The target is a histidine kinase from Gammaproteobacteria.

Target sequence, possibly a single domain: MKKYLKILLPICLAAATPATMAAEKSFSLSGNVALTSDYIFRGVSQSNEKMAIQGGFDYEHKKGFYGGIWSSNVSSALYNGSGIETDLYFGFKGKFSSNFEYDVGFIEYSYPGSSPSTDYDEVYFGVSYKSFSAKYYAGVDAGNDELGDYFEVGYDLGLPKGFSVGFHVGDWDAVTATGDYTDYKISLARKFGGFDFELSYTDTDIKNDKLAEDRFVLTISKSL

Starting nanobody, numbered sequentially rather than by an antibody scheme: QVQLVESGGGLVQAGASLRLSCAASGSIKIKVFSQAGWYRQAPGKQRELVAAIENGRGIINYADSVKGRFTISRDRAKNMVYLQMNSLKPEDTAVYYCNFIQVDGDDEEVSWGQGTQVTVSS

Predicted complex (target, then binder):
Amino acid sequence: MKKYLKILLPICLAAATPATMAAEKSFSLSGNVALTSDYIFRGVSQSNEKMAIQGGFDYEHKKGFYGGIWSSNVSSALYNGSGIETDLYFGFKGKFSSNFEYDVGFIEYSYPGSSPSTDYDEVYFGVSYKSFSAKYYAGVDAGNDELGDYFEVGYDLGLPKGFSVGFHVGDWDAVTATGDYTDYKISLARKFGGFDFELSYTDTDIKNDKLAEDRFVLTISKSL
Amino acid sequence: QVQLVESGGGLVQAGASLRLSCAASGSIKIKVFSQAGWYRQAPGKQRELVAAIENGRGIINYADSVKGRFTISRDRAKNMVYLQMNSLKPEDTAVYYCNFIQVDGDDEEVSWGQGTQVTVSS
Repeated sequence: MKKYLKILLPICLAAATPATMAAEKSFSLSGNVALTSDYIFRGVSQSNEKMAIQGGFDYEHKKGFYGGIWSSNVSSALYNGSGIETDLYFGFKGKFSSNFEYDVGFIEYSYPGSSPSTDYDEVYFGVSYKSFSAKYYAGVDAGNDELGDYFEVGYDLGLPKGFSVGFHVGDWDAVTATGDYTDYKISLARKFGGFDFELSYTDTDIKNDKLAEDRFVLTISKSL
Repeated sequence: QVQLVESGGGLVQAGASLRLSCAASGSIKIKVFSQAGWYRQAPGKQRELVAAIENGRGIINYADSVKGRFTISRDRAKNMVYLQMNSLKPEDTAVYYCNFIQVDGDDEEVSWGQGTQVTVSS
């Protein structure tokens, strides 16, 4: 969810008056950039097993409002001629208690230039408790009779010297040709030299699809 | 090499319903990035999209002329794709074809059925 909780940087601020942005530190603005060996979404390569450059901008208000934009290159062969995914998201996050947090929001996955369009919307609700997290996504599209659901759980453990270990499993009741499937991920990450490094191993229970096979993925990223 | 077989066509009066079925012979391996769809071709016209289940995220697209009347669906266990056609009009008269598109690496694989005739009389 880090990429979905990031705050939109200059686009929203360019639309707002300078006085609103400068009034007080009631909000934060941030950016991110990443280079990954393979863009994996819910266990499946989106870049046809090729490298992707990714990044976005995030706005987060002290009261819990957030909004952002994120992009990655994708395979145009997979996305009806679009070589880019651009996600727009916004929501609320807060706490039930000091260790128990929630996140409610909306995300649009867009693929500018795709024809026919492959754009897709979801609403989501997530909770986290210490190292554990769970998040539910429901596809929304007026006039579409088949909407997909995605449910994921995760466990993230911080370790000394900037290391961390992550575990993830997700289950998608998807409106795709393959149908429902489960995805898995184990990751080892380290913050070093001002960069974030992640080595992950991903897999799914989809059979006979190269893009859903198990693999190692290396990602280098930086918060700005 | 893989065959798609359409069925369920016929002659009906305006306002009636039909359900088309598309069966894949059992050797098709459906991939995440695939499209299943229905196209139609009326005499003297180009083949046009009727409905498709799109790649990746499973978005369903309909031609404007059939929105609200036609519904595409699938049965994943049986490897079947359906087109429910309600409130049929004479202009829906055409040969209906199912197709299957999938991407394998940089190559696009397209399979077509032989078609099923739908005729709607006024």

All structures and changes in binding described here are computed predictions, and none has been confirmed by measurement.

## Candidate 1: G56->W/R57->W

In the binder's CDR2, G56 only grazes target T176. Its neighbor R57 lies against target F41, Y109, Y120 and W172, forms a salt bridge with E85 and hydrogen-bonds to Y111. Scoring G56->W/R57->W suggests much better predicted binding, and this candidate becomes the incumbent.

W56 nestles among target F41, V44, Q46, Y79 and W172, hydrogen-bonding to Y79. W57 keeps the arginine's contacts except the salt bridge. Filling a largely aromatic pocket plausibly explains the gain, though neither replacement is tested alone.

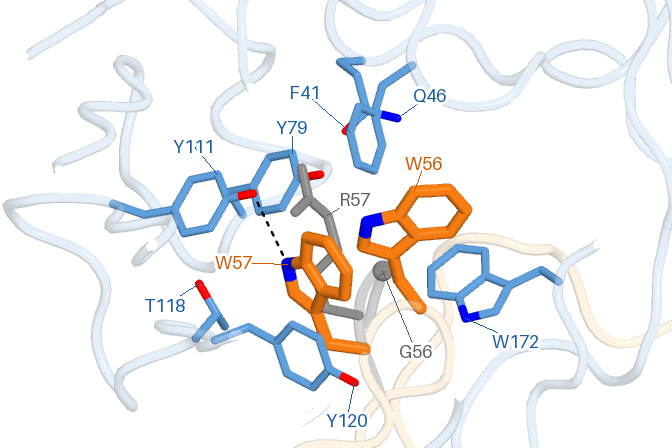
G56->W/R57->W, with old side chains in gray, new ones in orange, and target residues including F41, Y79, Y120 and W172 in blue. Here and below, any dashes link polar atoms that lie close in one sampled model; the text follows the consensus of the predictions, so the two can differ.

## Candidate 2: I60->T

I60, in CDR2, has no stable contact with the target. I60->T is predicted to make the binder neither tighter nor looser, so the incumbent stays. The threonine only brushes target G143 and N144, which suggests a peripheral position.

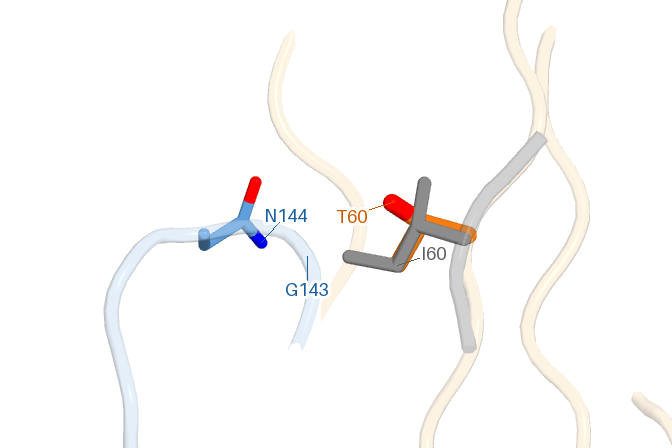
I60->T beside target G143 and N144.

## Candidate 3: F33->G

The ring of F33, in CDR1, rests on target L78, Y79 and L211. Against the incumbent, F33->G is computed to be worse and is dropped.

Glycine scarcely reaches target A77 and L78. Binder V32 gains target V44, but the hydrogen bonds from binder W56 to target Y79 and binder R76 to the target V175 backbone disappear. Uncovering the hydrophobic patch is a likely cost.

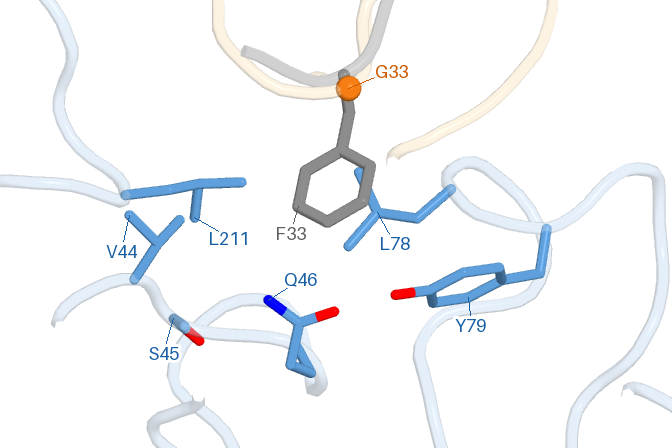
F33->G with target V44, L78, Y79 and L211.

## Candidate 4: V32->L/F33->L/V103->I

In CDR1, V32 touches target T178, I206 and D209, hydrogen-bonding to D209 through its backbone, while F33 covers target L78, Y79 and L211. V103, in CDR3, meets target A77 and L78. Carrying these replacements, the binder is expected to be weaker than the incumbent, which stays.

L32 adds target V44 and T176, but L33 loses target Y79 and I103 loses target L78. Aliphatic bulk may substitute poorly for the ring, although the blame cannot be assigned to one replacement.

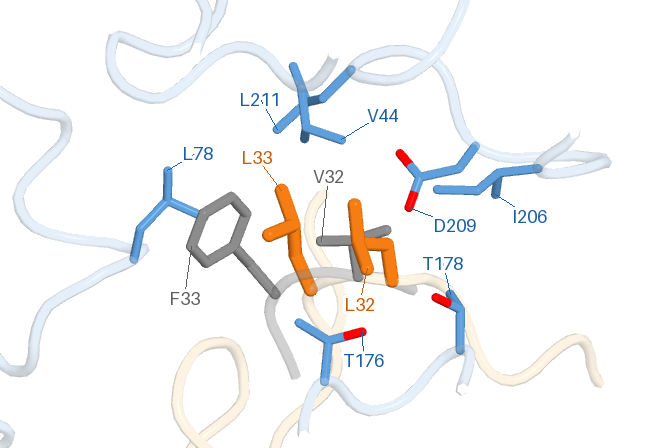
V32->L/F33->L among target V44, L78, I206, D209 and L211.

## Candidate 5: F33->L/D106->Q

F33 sits on the same hydrophobic patch, and D106 in CDR3 forms a salt bridge with target K50. Modelling F33->L/D106->Q suggests poorer binding, and the pair is set aside.

L33 touches target V44, L78 and L211 but again misses Y79. Neutral Q106 gives up the salt bridge and only skims target N48 and E49. Either loss could account for the result.

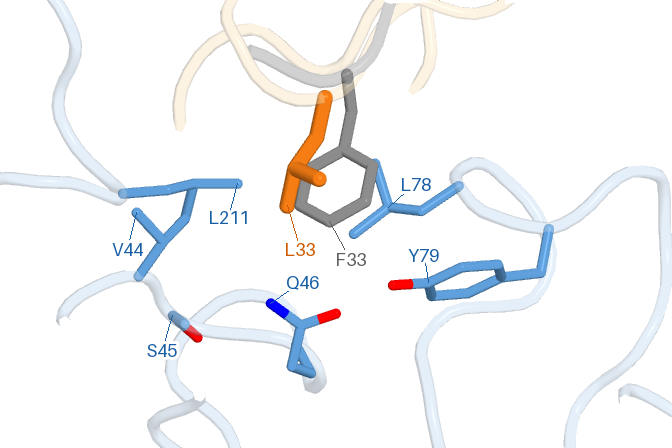
F33->L near target V44, L78, Y79 and L211.

## Candidate 6: F33->Y/N55->T

This candidate adds a hydroxyl to the ring facing target L78, Y79 and L211, and replaces CDR2's N55, which leans on target T178. The pair is predicted to make the binder looser than the incumbent and is not kept.

Y33 hydrogen-bonds to target Q46 and trades Y79 for V44. T55 moves onto target T176 and A177, with a backbone-to-backbone hydrogen bond to T176. The new bonds may not repay the altered packing or the cost of stripping water from the hydroxyl.

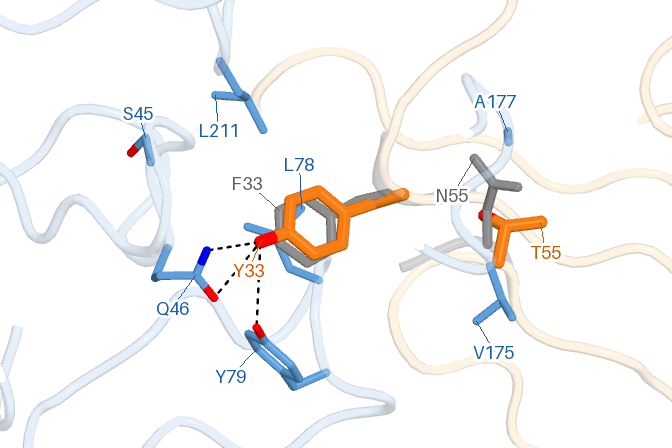
F33->Y/N55->T with target Q46, L78, Y79, A177 and L211.

## Candidate 7: K31->S/G58->S

K31, in CDR1, hydrogen-bonds to the backbone of target N208. G58, in CDR2, lightly touches target N144, T176 and A177. The computed comparison puts K31->S/G58->S below the incumbent, which is retained.

S31 bonds to target D209 instead, and S58 just reaches target E146. Binder V32 loses its packing against target I206 and D209, and binder W56 its bond to target Y79. The shorter side chain may shift CDR1, or CDR2 may miss glycine's flexibility.

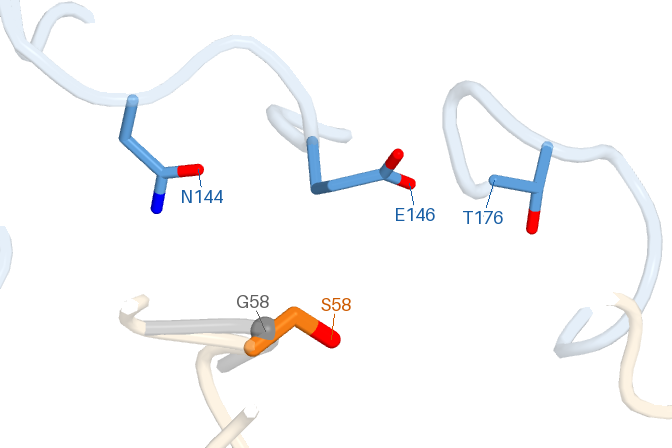
G58->S near target N144, E146 and T176.

## Candidate 8: F33->A/N55->G/G58->A

Binder F33 covers target L78, Y79 and L211, binder N55 meets target T178, and binder G58 makes only glancing contacts. With all three replaced, predicted binding is about the same, and the incumbent stays.

A33 keeps only target L78, while G55 and A58 touch little. Binder W56 loses its bond to target Y79 but gains a backbone bond with L78 and contact with T176, and binder E54 reaches target P116. A rearranged CDR2 may offset the missing ring.

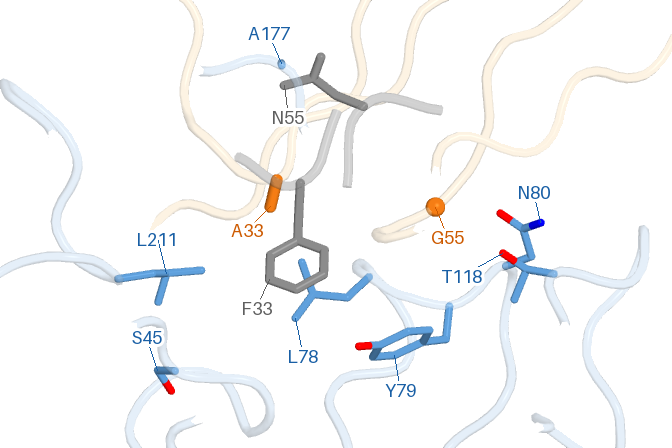
F33->A/N55->G with target L78, Y79, N80 and L211.

## Candidate 9: K29->E/W57->R/D104->S

Neither K29 in CDR1 nor D104 in CDR3 has a lasting target contact. W57 lies against target F41, Y109, Y120 and W172 and bonds to Y111. Scoring this trio suggests better predicted binding, and it becomes the incumbent.

E29 rests against target N208, and S104 hydrogen-bonds to target D209 and the K210 backbone. The restored R57 keeps target Y120 and W172, while binder W56 exchanges its bond to target Y79 for a backbone bond to W172. Removing a negative charge near target D209 plausibly helps, but that effect is not isolated.

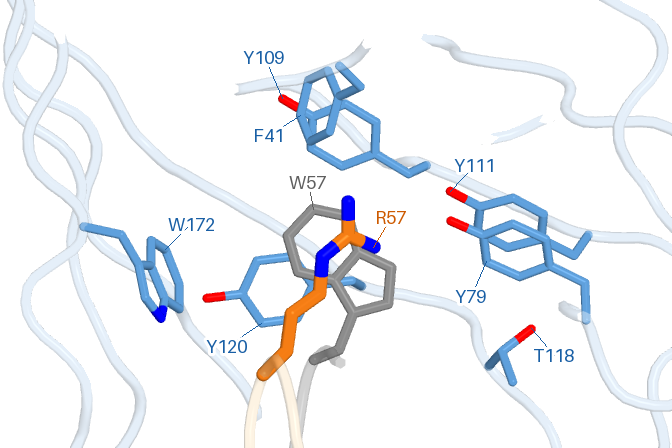
W57->R among target F41, Y109, Y111, Y120 and W172.

## Candidate 10: S104->V

S104 bonds to target D209 and the K210 backbone, and valine has no hydroxyl. S104->V is expected to leave binding neither tighter nor looser, so serine stays.

V104 makes no consistent contact, while binder D106 gains a hydrogen bond to target N48. The serine's bonds appear dispensable. If this position helped earlier, losing the aspartate may be what mattered.

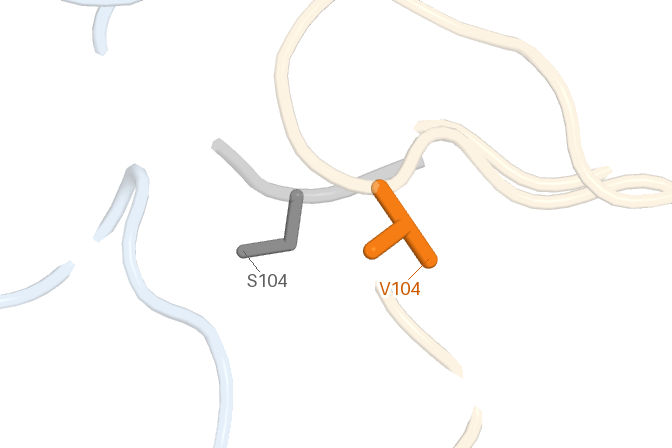
S104->V, with the old binder laid onto the new pose and no target residue close enough to draw.

## Candidate 11: F33->V

In this incumbent, F33 spans target V44, L78, Y79 and L211. Carrying F33->V, the binder is predicted to be far weaker, and the replacement is rejected.

The variant cannot be placed reliably on the target, so its contacts are unknown. A short, branched side chain presumably cannot span the patch, and here no accompanying CDR2 change could compensate.

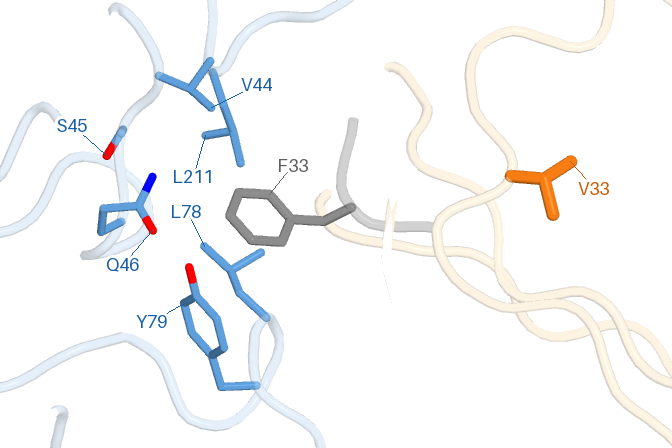
F33->V laid onto the earlier design's pose, with target V44, L78, Y79 and L211.

## Candidate 12: I60->T

I60 now grazes target N144. Against the incumbent, I60->T is computed to be about equivalent and is not adopted. Threonine only brushes target N144 and D145, again suggesting that this edge of the interface tolerates either side chain.

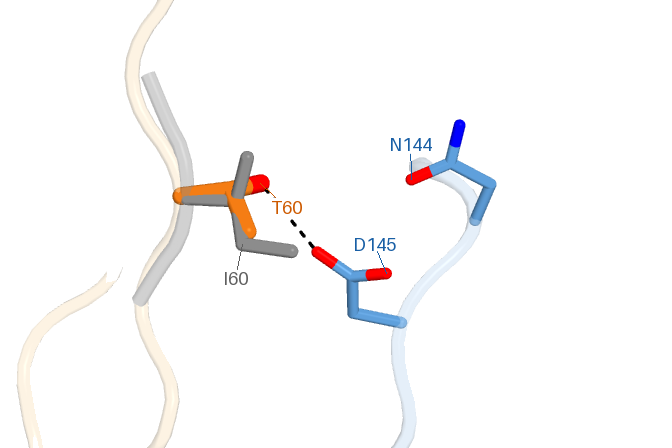
I60->T beside target N144 and D145.

## Candidate 13: E29->D

E29 rests against target N208, and aspartate offers the same charge on a shorter side chain. Modelling E29->D suggests much poorer binding, so glutamate stays.

No trustworthy pose emerges. Reach may matter, but the contacts do not explain so large a loss, especially as earlier incumbents carry K29 without a stable contact.

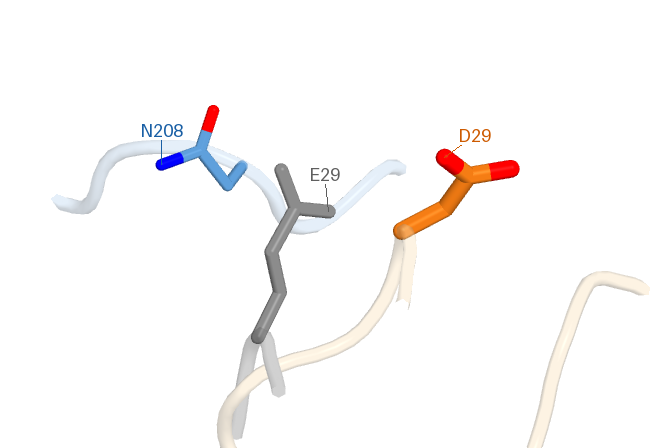
E29->D laid onto the earlier design's pose, beside target N208.

## Candidate 14: I101->K

I101, in CDR3, has no persistent contact with the target. I101->K is predicted to make the binder tighter, and this candidate becomes the incumbent.

K101 hydrogen-bonds to target N80. Lysine's long, flexible side chain probably delivers a donor to a polar partner that isoleucine cannot engage.

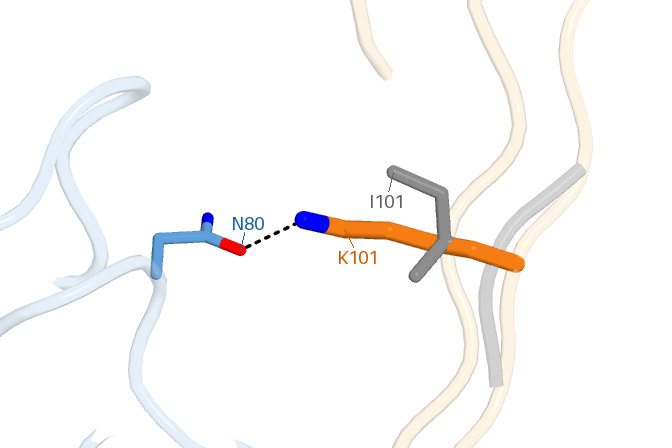
I101->K beside target N80.

## Candidate 15: E54->F/R57->W/I60->T

In CDR2, E54 has no stable contact, R57 lies against target Y120 and W172 and bonds to Y111, and I60 skims target N144. Compared with the incumbent, this combination is computed to be worse and is dropped.

F54 meets target Y79 and T118. W57 adds target F41 and Y109 and bonds to the T118 backbone instead of Y111, while T60 stays marginal. Binder W56, however, loses its hydrogen bonds to target W172 and Y181. Since I60->T alone appears neutral, the added rings may be crowding W56.

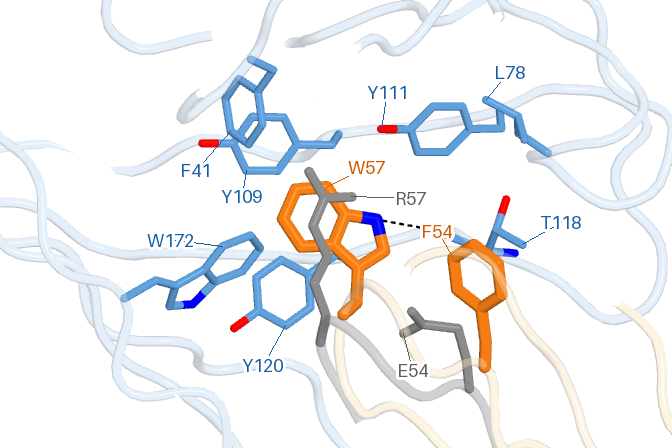
E54->F/R57->W with target F41, Y109, T118, Y120 and W172.

## The resulting design

The best design is candidate 14, which carries K29->E/G56->W/I101->K/D104->S. It is predicted to bind far better than the starting nanobody, with a confidently modelled interface.

Final sequence: QVQLVESGGGLVQAGASLRLSCAASGSIEIKVFSQAGWYRQAPGKQRELVAAIENWRGIINYADSVKGRFTISRDRAKNMVYLQMNSLKPEDTAVYYCNFKQVSGDDEEVSWGQGTQVTVSS

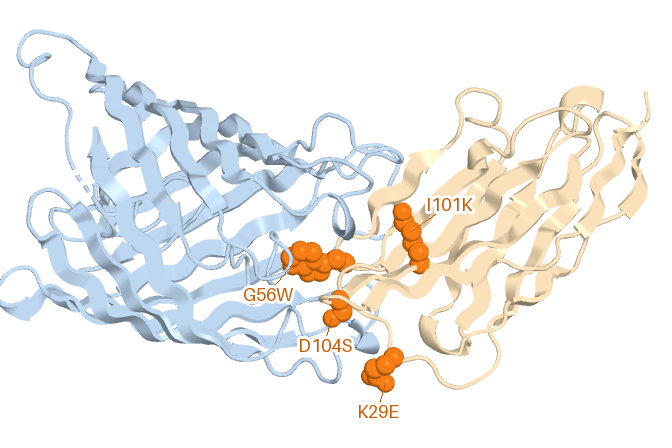
The whole final complex, with the target in pale blue, the binder in pale orange and side chains that differ from the start as orange spheres.

## What this target wants

The predictions favor aromatic anchors at binder positions 33 and 56: phenylalanine across target V44, L78, Y79 and L211, and tryptophan among target F41, V44, Q46, W172 and Y181. At position 57, arginine suffices against target Y111, Y120 and W172.

Around that core, they favor long polar side chains, with binder K101 reaching target N80 and glutamate retained at position 29. Position 104 accepts either serine or valine, and position 60 either isoleucine or threonine. Binder K31, V32 and V103 hold contacts worth preserving, though they are replaced only in combinations.

The predictions argue against shrinking F33 on its own, shortening E29 to aspartate, and adding rings at both 54 and 57. Extra contacts do not reliably improve predicted binding, so check each replacement for what it does to the anchors.